The target is a DUF5615 domain-containing protein.

Target sequence: MRLLFDQNLSFKLCQMIGDLFPDSSHVGSHGLSEVPDRALWEFAKANGFAIVTQDVDLAELAGLLGSPPKVIWLRAGNQTTAMIADLLRRHAPTIQSFEGDDSTACLEIY

Starting minibinder: GIIFRQTEKGFTYTLEKLSNNQFIIRLIFPDGKIVDFFLVLPEDQPDPDEVAKQKLIAISRKVIKAAKQ

Backbone model:
């Protein structure tokens, strides 16, 4: 699963978890930091990314439109980039299992 | 197993408990479309069934509201 990190998450995550999620990217690398949520959603769909976000609005969009793309919704507030990387690493088996489930549009993790 | 079900305006929402802290919230649209949310609560979450139920209720309200627009 290739991850696309939204503007509120560090681009450093791509390298920090690249052993588990190779070819992951950040919205800043694609000029997407200031776009509406729907445009980000469509970009992820077209390019085969799962969106990683802390924003409830993207999780709600997944509920309305379904997958693809899949949305990974991080419910951890006030966490360092290192803590977010650890969260993704701890849930990597679940996230990778989530990729294979066509009906599951959103994974909400703490 | 399914521990809660809500039906409103042709939508059906179910909460299925998979483990102490893992749930599937299933949204069944009036046209039969199915969208699932996989919820993984903290392992030490107090009253996880009630927390999961409240999340289902919150999601269902937002999806029904958006569908009316």
């Amino acid at each position: 699963m290739r991850l696309l990190f939204d503007q509120n998450l560090s681009f450093k995550l791509c390298q920090m978890i690249g052993d588990l999620f190779p070819d992951s990217s950040h919205v800043g690398s694609h000029g997407l930091s200031e776009v509406p949520d729907r445009a980000l959603w469509e970009f992820a769909k077209a390019n085969g990314f799962a969106i990683v976000t802390q924003d409830v609005d993207l999780a709600e969009l997944a509920g309305l439109l379904g997958s693809p793309p899949k949305v990974i919704w991080l419910r951890a507030g006030n966490q360092t980039t290192a803590m977010i990387a650890d969260l993704l690493r701890r849930h990597a088996p679940t996230i990778q299992s989530f990729e294979g489930d066509d009906s599951t549009a959103c994974l909400e993790i703490y | 197993g399914i521990i809660f079900r809500q039906t409103e305006k042709g939508f059906t929402y179910t909460l299925e408990k998979l483990s102490n802290n893992q749930f599937i919230i299933r949204l069944i649209f009036p046209d039969g479309k199915i969208v699932d949310f996989f919820l993984v609560l903290p392992e030490d979450q107090p009253d996880p069934d009630e927390v999961a139920k409240q999340k289902l209720i919150a999601i269902s309200r937002k999806v029904i509201k958006a569908a009316k627009q």

All structures and binding outcomes here are computed predictions, not measurements.

Q: What's the binding outcome of Val63Gly, in the binder's helix? The starting design has no reliable placement on the target, so Val63 has no contacts to assign.

A: A predicted reduction. The candidate's placement is also uncertain, so contacts can't explain it, though glycine may destabilize the helix.

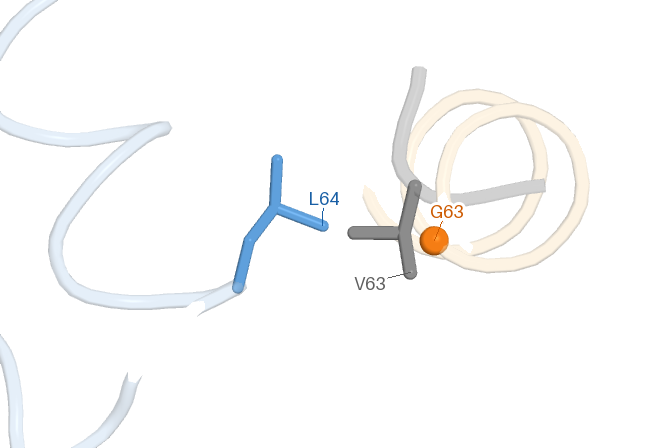
Binder edit Val63Gly, with the old side chain in gray, the new one in orange and target Leu64 in blue. Throughout, dashed lines are the polar contacts of just the one model drawn; a bond that most other predictions lack is treated as absent in the text.

Q: Should I prioritize Phe37Leu + Leu39Met when choosing which binders to make? Both sit in the binder's fourth strand, with no established partners.

A: No, deprioritize it; predicted binding falls. No clear complex emerges, and the effects of the edits can't be separated.

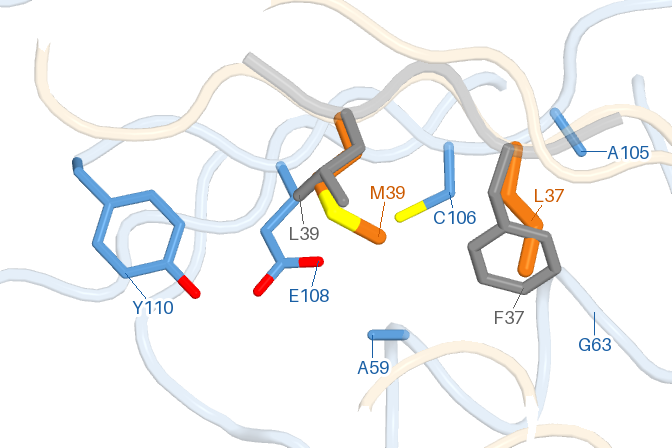
Phe37Leu + Leu39Met, with target Ala59, Gly63, Cys106 and Glu108.

Q: True or false: Asp36Leu, at another fourth-strand position without defined contacts, would cost the binder some binding.

A: True, binding is predicted to drop. The edit trades a charge for a greasy side chain, but with docking still unresolved, the cause is unclear.

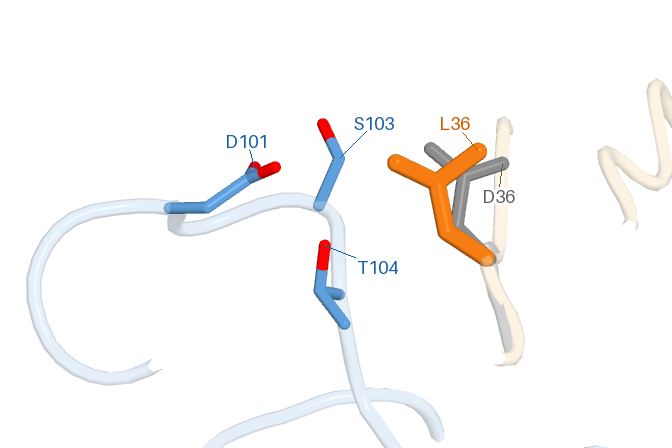
Asp36Leu, with target Asp101, Ser103 and Thr104.

Q: Give me a call on Leu39Arg: keep, cut, or indifferent? This leucine, on the same binder strand, has no assignable partner either.

A: Cut; modelled binding worsens. The binder still finds no settled position, leaving no contacts to interpret.

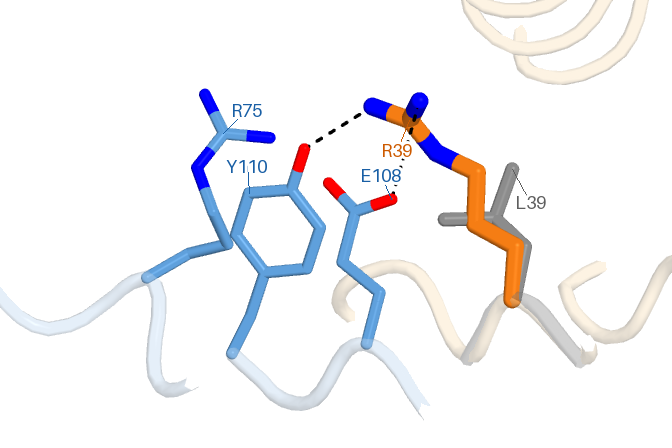
Leu39Arg, with target Arg75, Glu108 and Tyr110.

Q: What is the net effect of Phe38Leu, which shrinks a fourth-strand side chain whose contacts are likewise undefined?

A: A net gain in predicted binding, and this becomes the parent sequence. The binder now docks convincingly: its Leu38 forms backbone hydrogen bonds with target Cys106 and Glu108 and rests against Leu107. Leucine probably fits where a bulky ring hinders the strands from pairing.

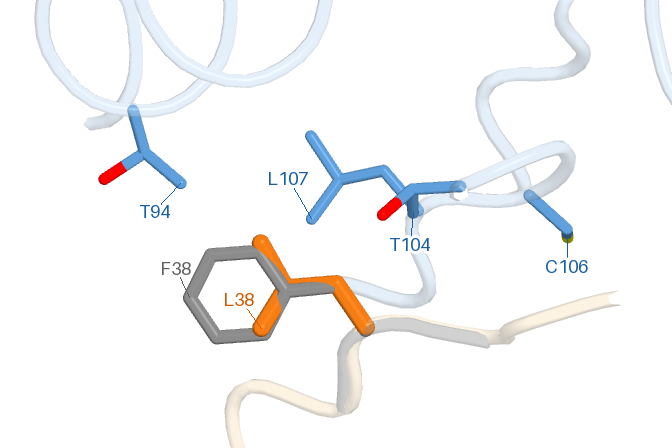
Phe38Leu, with target Thr94, Thr104, Cys106 and Leu107.

Q: Predict the outcome of Ala66Lys on complex formation. Ala66, in the binder's helix, touches target Leu64.

A: Complex formation is predicted to be favoured, and the edit carries forward. Lys66 keeps the Leu64 contact and adds a salt bridge to target Glu60, which binder Ile59 now also touches. A long, positive side chain seems to suit this spot, offering its carbons to the leucine and its charge to the glutamate.

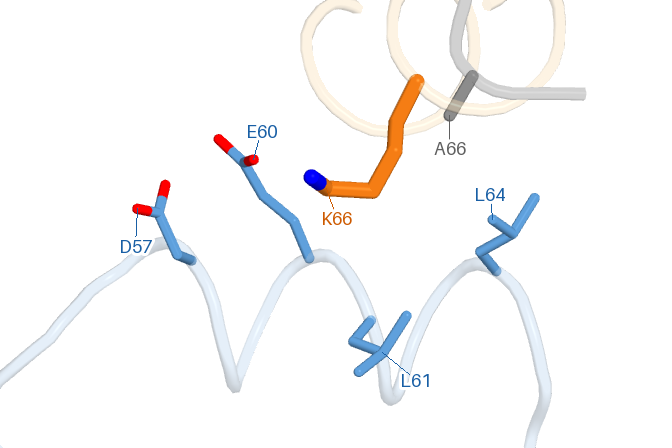
Ala66Lys, with target Asp57, Glu60, Leu61 and Leu64.

Q: What's the binding outcome of Lys55Phe? This lysine in the binder's helix lies against target Tyr110 and hydrogen-bonds to it, but sits near the like charge of target Arg75.

A: A reduction in computed binding. Phe55 meets target Trp73 and Glu108 instead. Losing the Tyr110 interaction apparently costs more than new packing and relief from repulsion return.

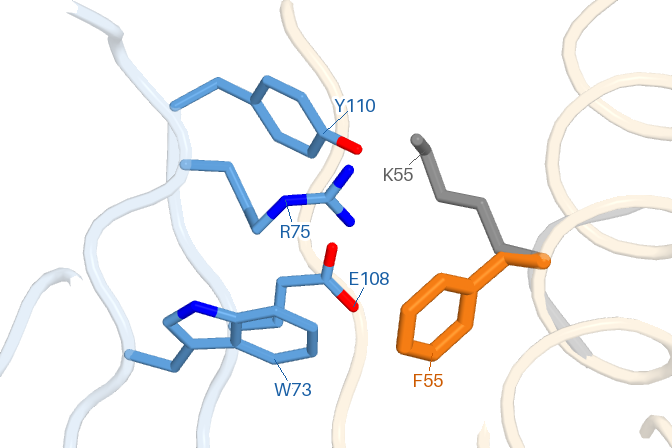
Lys55Phe, with target Trp73, Arg75, Glu108 and Tyr110.

Q: Should I prioritize Asp36Lys + Leu39His? Binder Asp36 pairs its backbone with target Ser103 and Ala105 and touches Thr104, while binder Leu39 leans on target Glu108.

A: No particular reason; predicted binding is about the same, so the parent sequence stays. Lys36 gains a salt bridge to target Asp101 but loses the backbone pairing with Ser103. His39 hydrogen-bonds to Glu108, and binder Val63 picks up target Leu64. Gains and losses may cancel, or the new polar contacts may be worth little in competition with water.

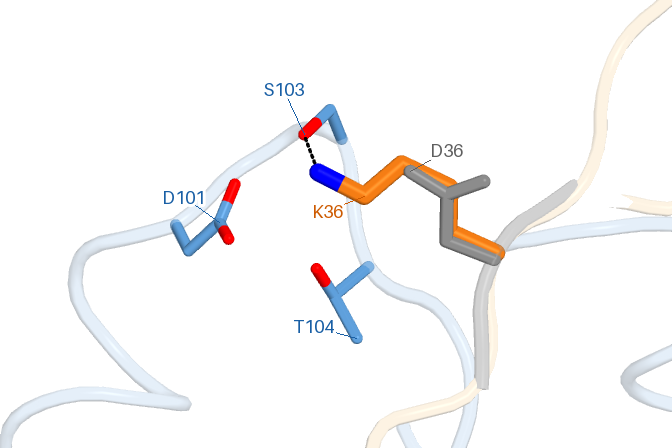
Asp36Lys, with target Asp101, Ser103 and Thr104.

Q: True or false: Phe37Leu alone would cost some binding. Binder Phe37 now lies against Ala59 and Gly63 in a target helix and Cys106 in the target's strand.

A: True, and the predicted loss is large. The complex is no longer well defined. Alanine and glycine leave room on the helix surface, which a broad ring probably fills better than leucine.

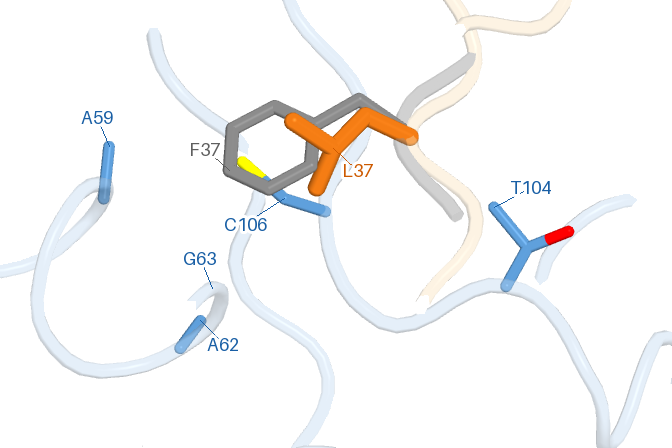
Phe37Leu, with target Ala59, Ala62, Gly63 and Cys106.

Q: Keep, cut, or indifferent on Val40Asn + Lys66Arg? Val40, in the binder's fourth strand, touches target His91 and Ile109 and pairs with the backbone of Glu108. Binder Lys66 spans target Glu60 and Leu64.

A: Cut; modelled binding worsens sharply, and the docking becomes unreliable. Arginine preserves the charge, so a polar asparagine at a packing position is the likelier culprit, though this pair doesn't isolate it.

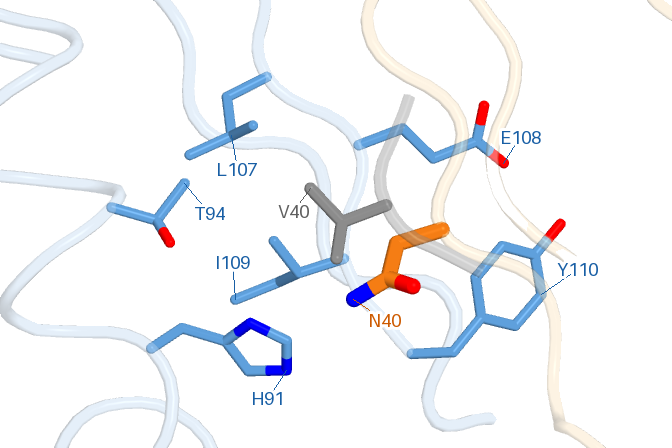
Val40Asn, with target His91, Glu108 and Ile109.

Q: What is the net effect of adding Phe37Ile + Pro42Val to the parent sequence? Binder Phe37 covers target Ala59, Gly63 and Cys106, and Pro42, in a binder loop, rests on target Tyr110.

A: A large net loss in predicted binding, with no dependable placement. Isoleucine may be a poor stand-in for the flat ring, and removing proline may loosen the loop. Either or both could be responsible.

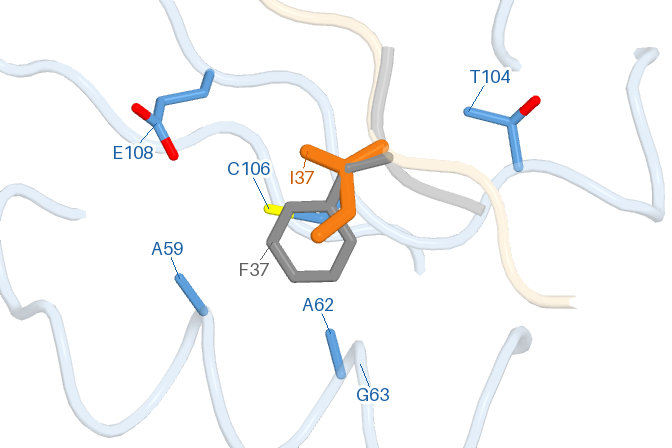
Phe37Ile, with target Ala59, Gly63, Cys106 and Glu108.

Q: Predict the outcome of Lys62Asp. From the binder's helix, Lys62 touches target Val56 and forms a salt bridge with Glu60.

A: Complex formation is predicted to be strongly disfavoured, and no trustworthy arrangement remains. Aspartate is shorter and oppositely charged, so it likely gives up packing while repelling Glu60.

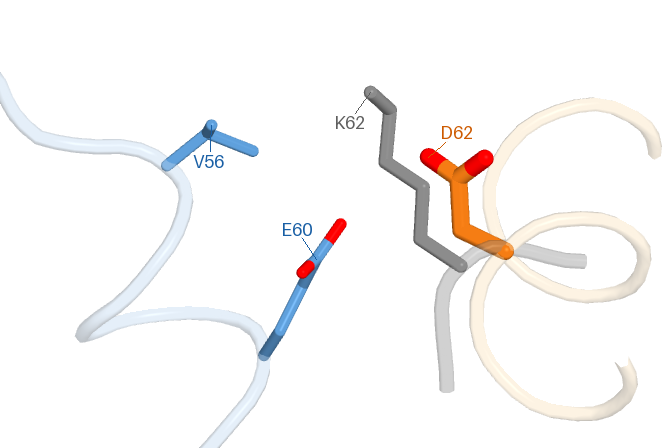
Lys62Asp, with target Val56 and Glu60.

Q: What's the binding outcome of Val40Glu, which replaces the binder valine nestled against target His91 and Ile109?

A: A large predicted reduction. Glu40 keeps the backbone bond to target Glu108 and hydrogen-bonds to His91 and Thr94, but loses Ile109. The new bonds probably can't repay the lost nonpolar contact and the cost of pulling a charge out of water.

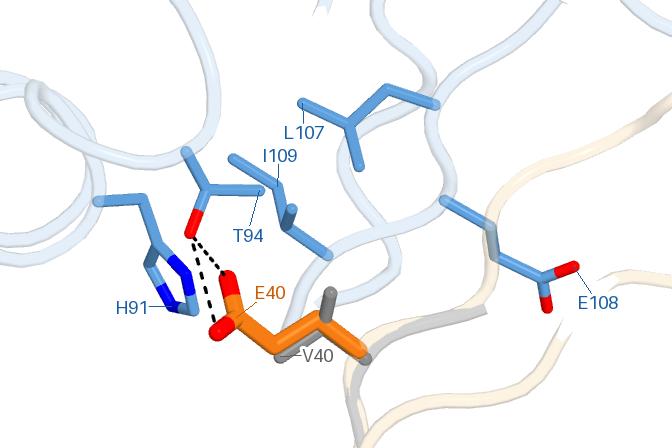
Val40Glu, with target His91, Thr94, Glu108 and Ile109.

Q: Should I prioritize Leu38Tyr + Lys66Gln? Binder Leu38 sits against target Leu107 within the strand pairing, and binder Lys66 makes a salt bridge to target Glu60.

A: No; expected binding falls steeply. Tyr38 keeps the pairing and also reaches target Thr94, while Gln66 holds only target Leu64. Binder Ile59 and Lys62 lose their packing against target Glu60 and Val56, respectively. Crowding by the ring and the missing salt bridge are both plausible causes.

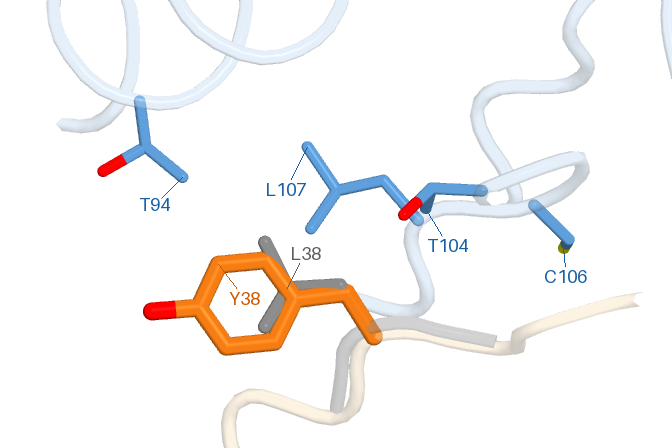
Leu38Tyr, with target Thr94, Cys106 and Leu107.

Q: True or false: Phe37Met, replacing the binder's ring over target Ala59, Gly63 and Cys106, would cost some binding.

A: True, much of the predicted binding is lost, along with any clear docking. Methionine is hydrophobic too, so taken with the leucine result, this suggests that the site needs the ring's size and shape.

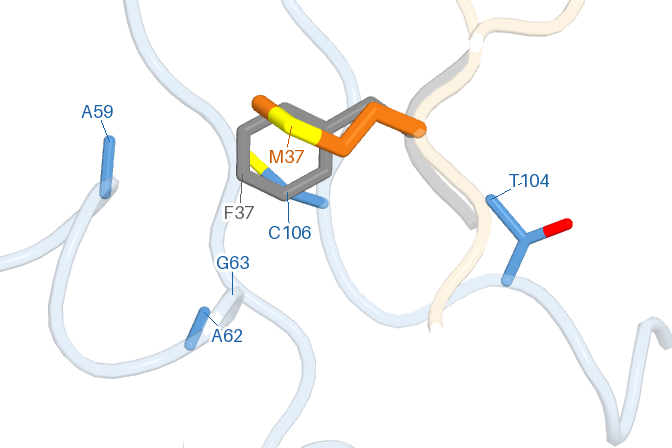
Phe37Met, with target Ala59, Ala62, Gly63 and Cys106.

Q: Give me a call on Leu27Tyr: keep, cut, or indifferent? Leu27, in the binder's third strand, touches target Gly63.

A: Cut; computed binding worsens. Tyr27 makes no consistent target contact. Binder Phe37 gains target Ala62, and binder Ile59 shifts from target Glu60 to Trp73. The larger, more polar tyrosine may not fit the leucine's space.

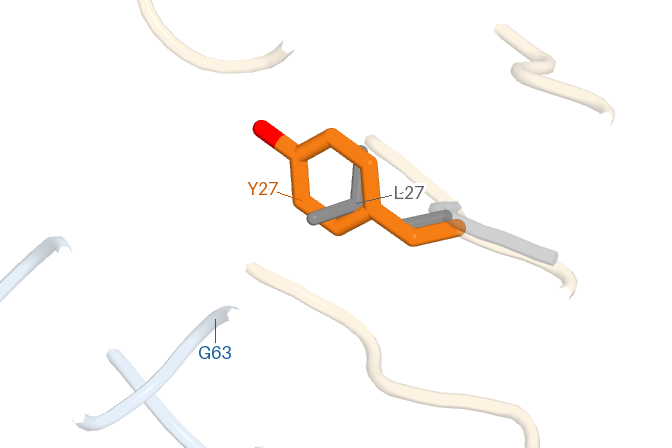
Leu27Tyr, with target Gly63.

Q: What is the net effect of Val40Phe, which enlarges the binder side chain facing target His91 and Ile109?

A: A heavy net loss in modelled binding, and the binder's position becomes uncertain. Being nonpolar is evidently not enough here, and the space is probably too tight for a ring.

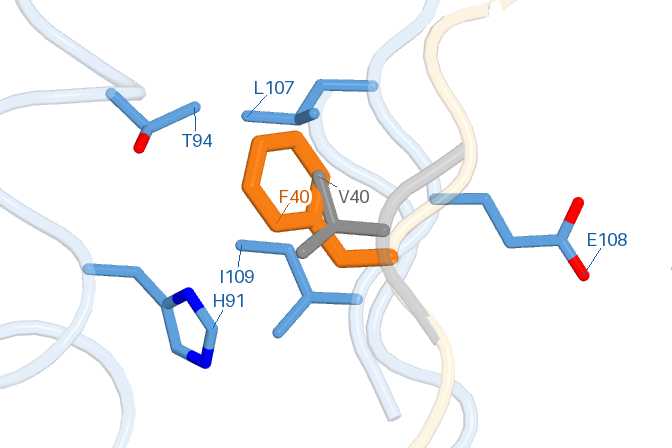
Val40Phe, with target His91, Thr94, Leu107 and Ile109.

Q: Predict the outcome of Ile25Gln + Lys66Arg. Ile25, in the binder's third strand, has no lasting target contact, while binder Lys66 engages target Glu60 and Leu64.

A: Complex formation is predicted to be strongly favoured, and both edits are kept. Gln25 only grazes target Glu108. Arg66 retains the Glu60 salt bridge and the Leu64 contact, and adds target Leu61.

Elsewhere, binder Phe37 gains target Ala62 and Glu108, and binder Ile59 gains target Trp73. Binder Lys62 loses its salt bridge, and binder Asp36 its packing against target Ser103. A closer fit along the target helix may explain the gain, but neither edit can be credited alone. Arginine's presence here does strengthen the suspicion that Val40Asn caused the earlier loss.

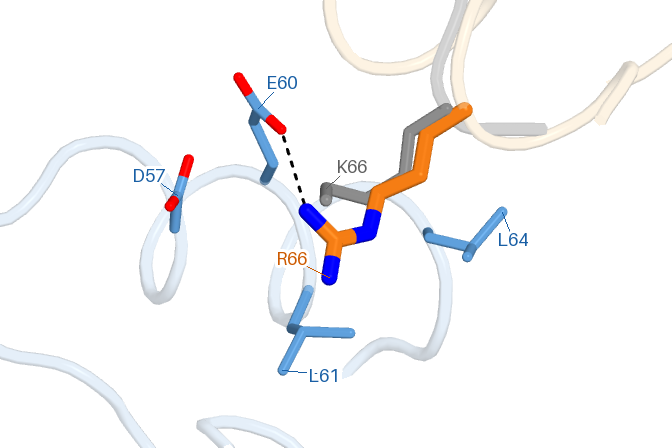
Lys66Arg, with target Asp57, Glu60, Leu61 and Leu64.

The best design overall carries Ile25Gln + Phe38Leu + Ala66Arg relative to the start. It is predicted to bind far better, with a confidently modelled interface.

Final sequence: GIIFRQTEKGFTYTLEKLSNNQFIQRLIFPDGKIVDFLLVLPEDQPDPDEVAKQKLIAISRKVIKRAKQ

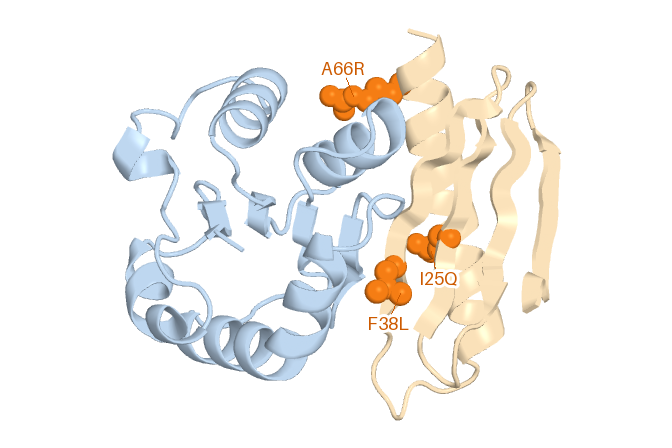
The final complex, with the target in pale blue, the binder in pale orange and the side chains that differ from the start as orange spheres.

The predictions favour a binder that lays a strand alongside target residues 103 to 108, held by backbone hydrogen bonds from binder positions 36, 38 and 40. Side-chain shape matters along this strand. The preferred set is phenylalanine at 37 over target Ala59 and Gly63, leucine at 38 against target Leu107, and a compact, nonpolar valine at 40 by target His91 and Ile109. Binder positions 36 and 39 tolerate lysine and histidine together, though leucine at 36 and arginine at 39 each set back the starting design.

On the binder's helix, the predictions favour long, positive side chains at 62 and 66 near target Glu60, with Ile59 and Val63 packing alongside. They also favour keeping binder Lys55 for its hydrogen bond to target Tyr110, and binder Leu27 against target Gly63.

The binder edits to avoid are aliphatic replacements at 37, aromatic rings at 27, 38 or 55, polar or bulky residues at 40, a negative charge at 62 and glycine at 63.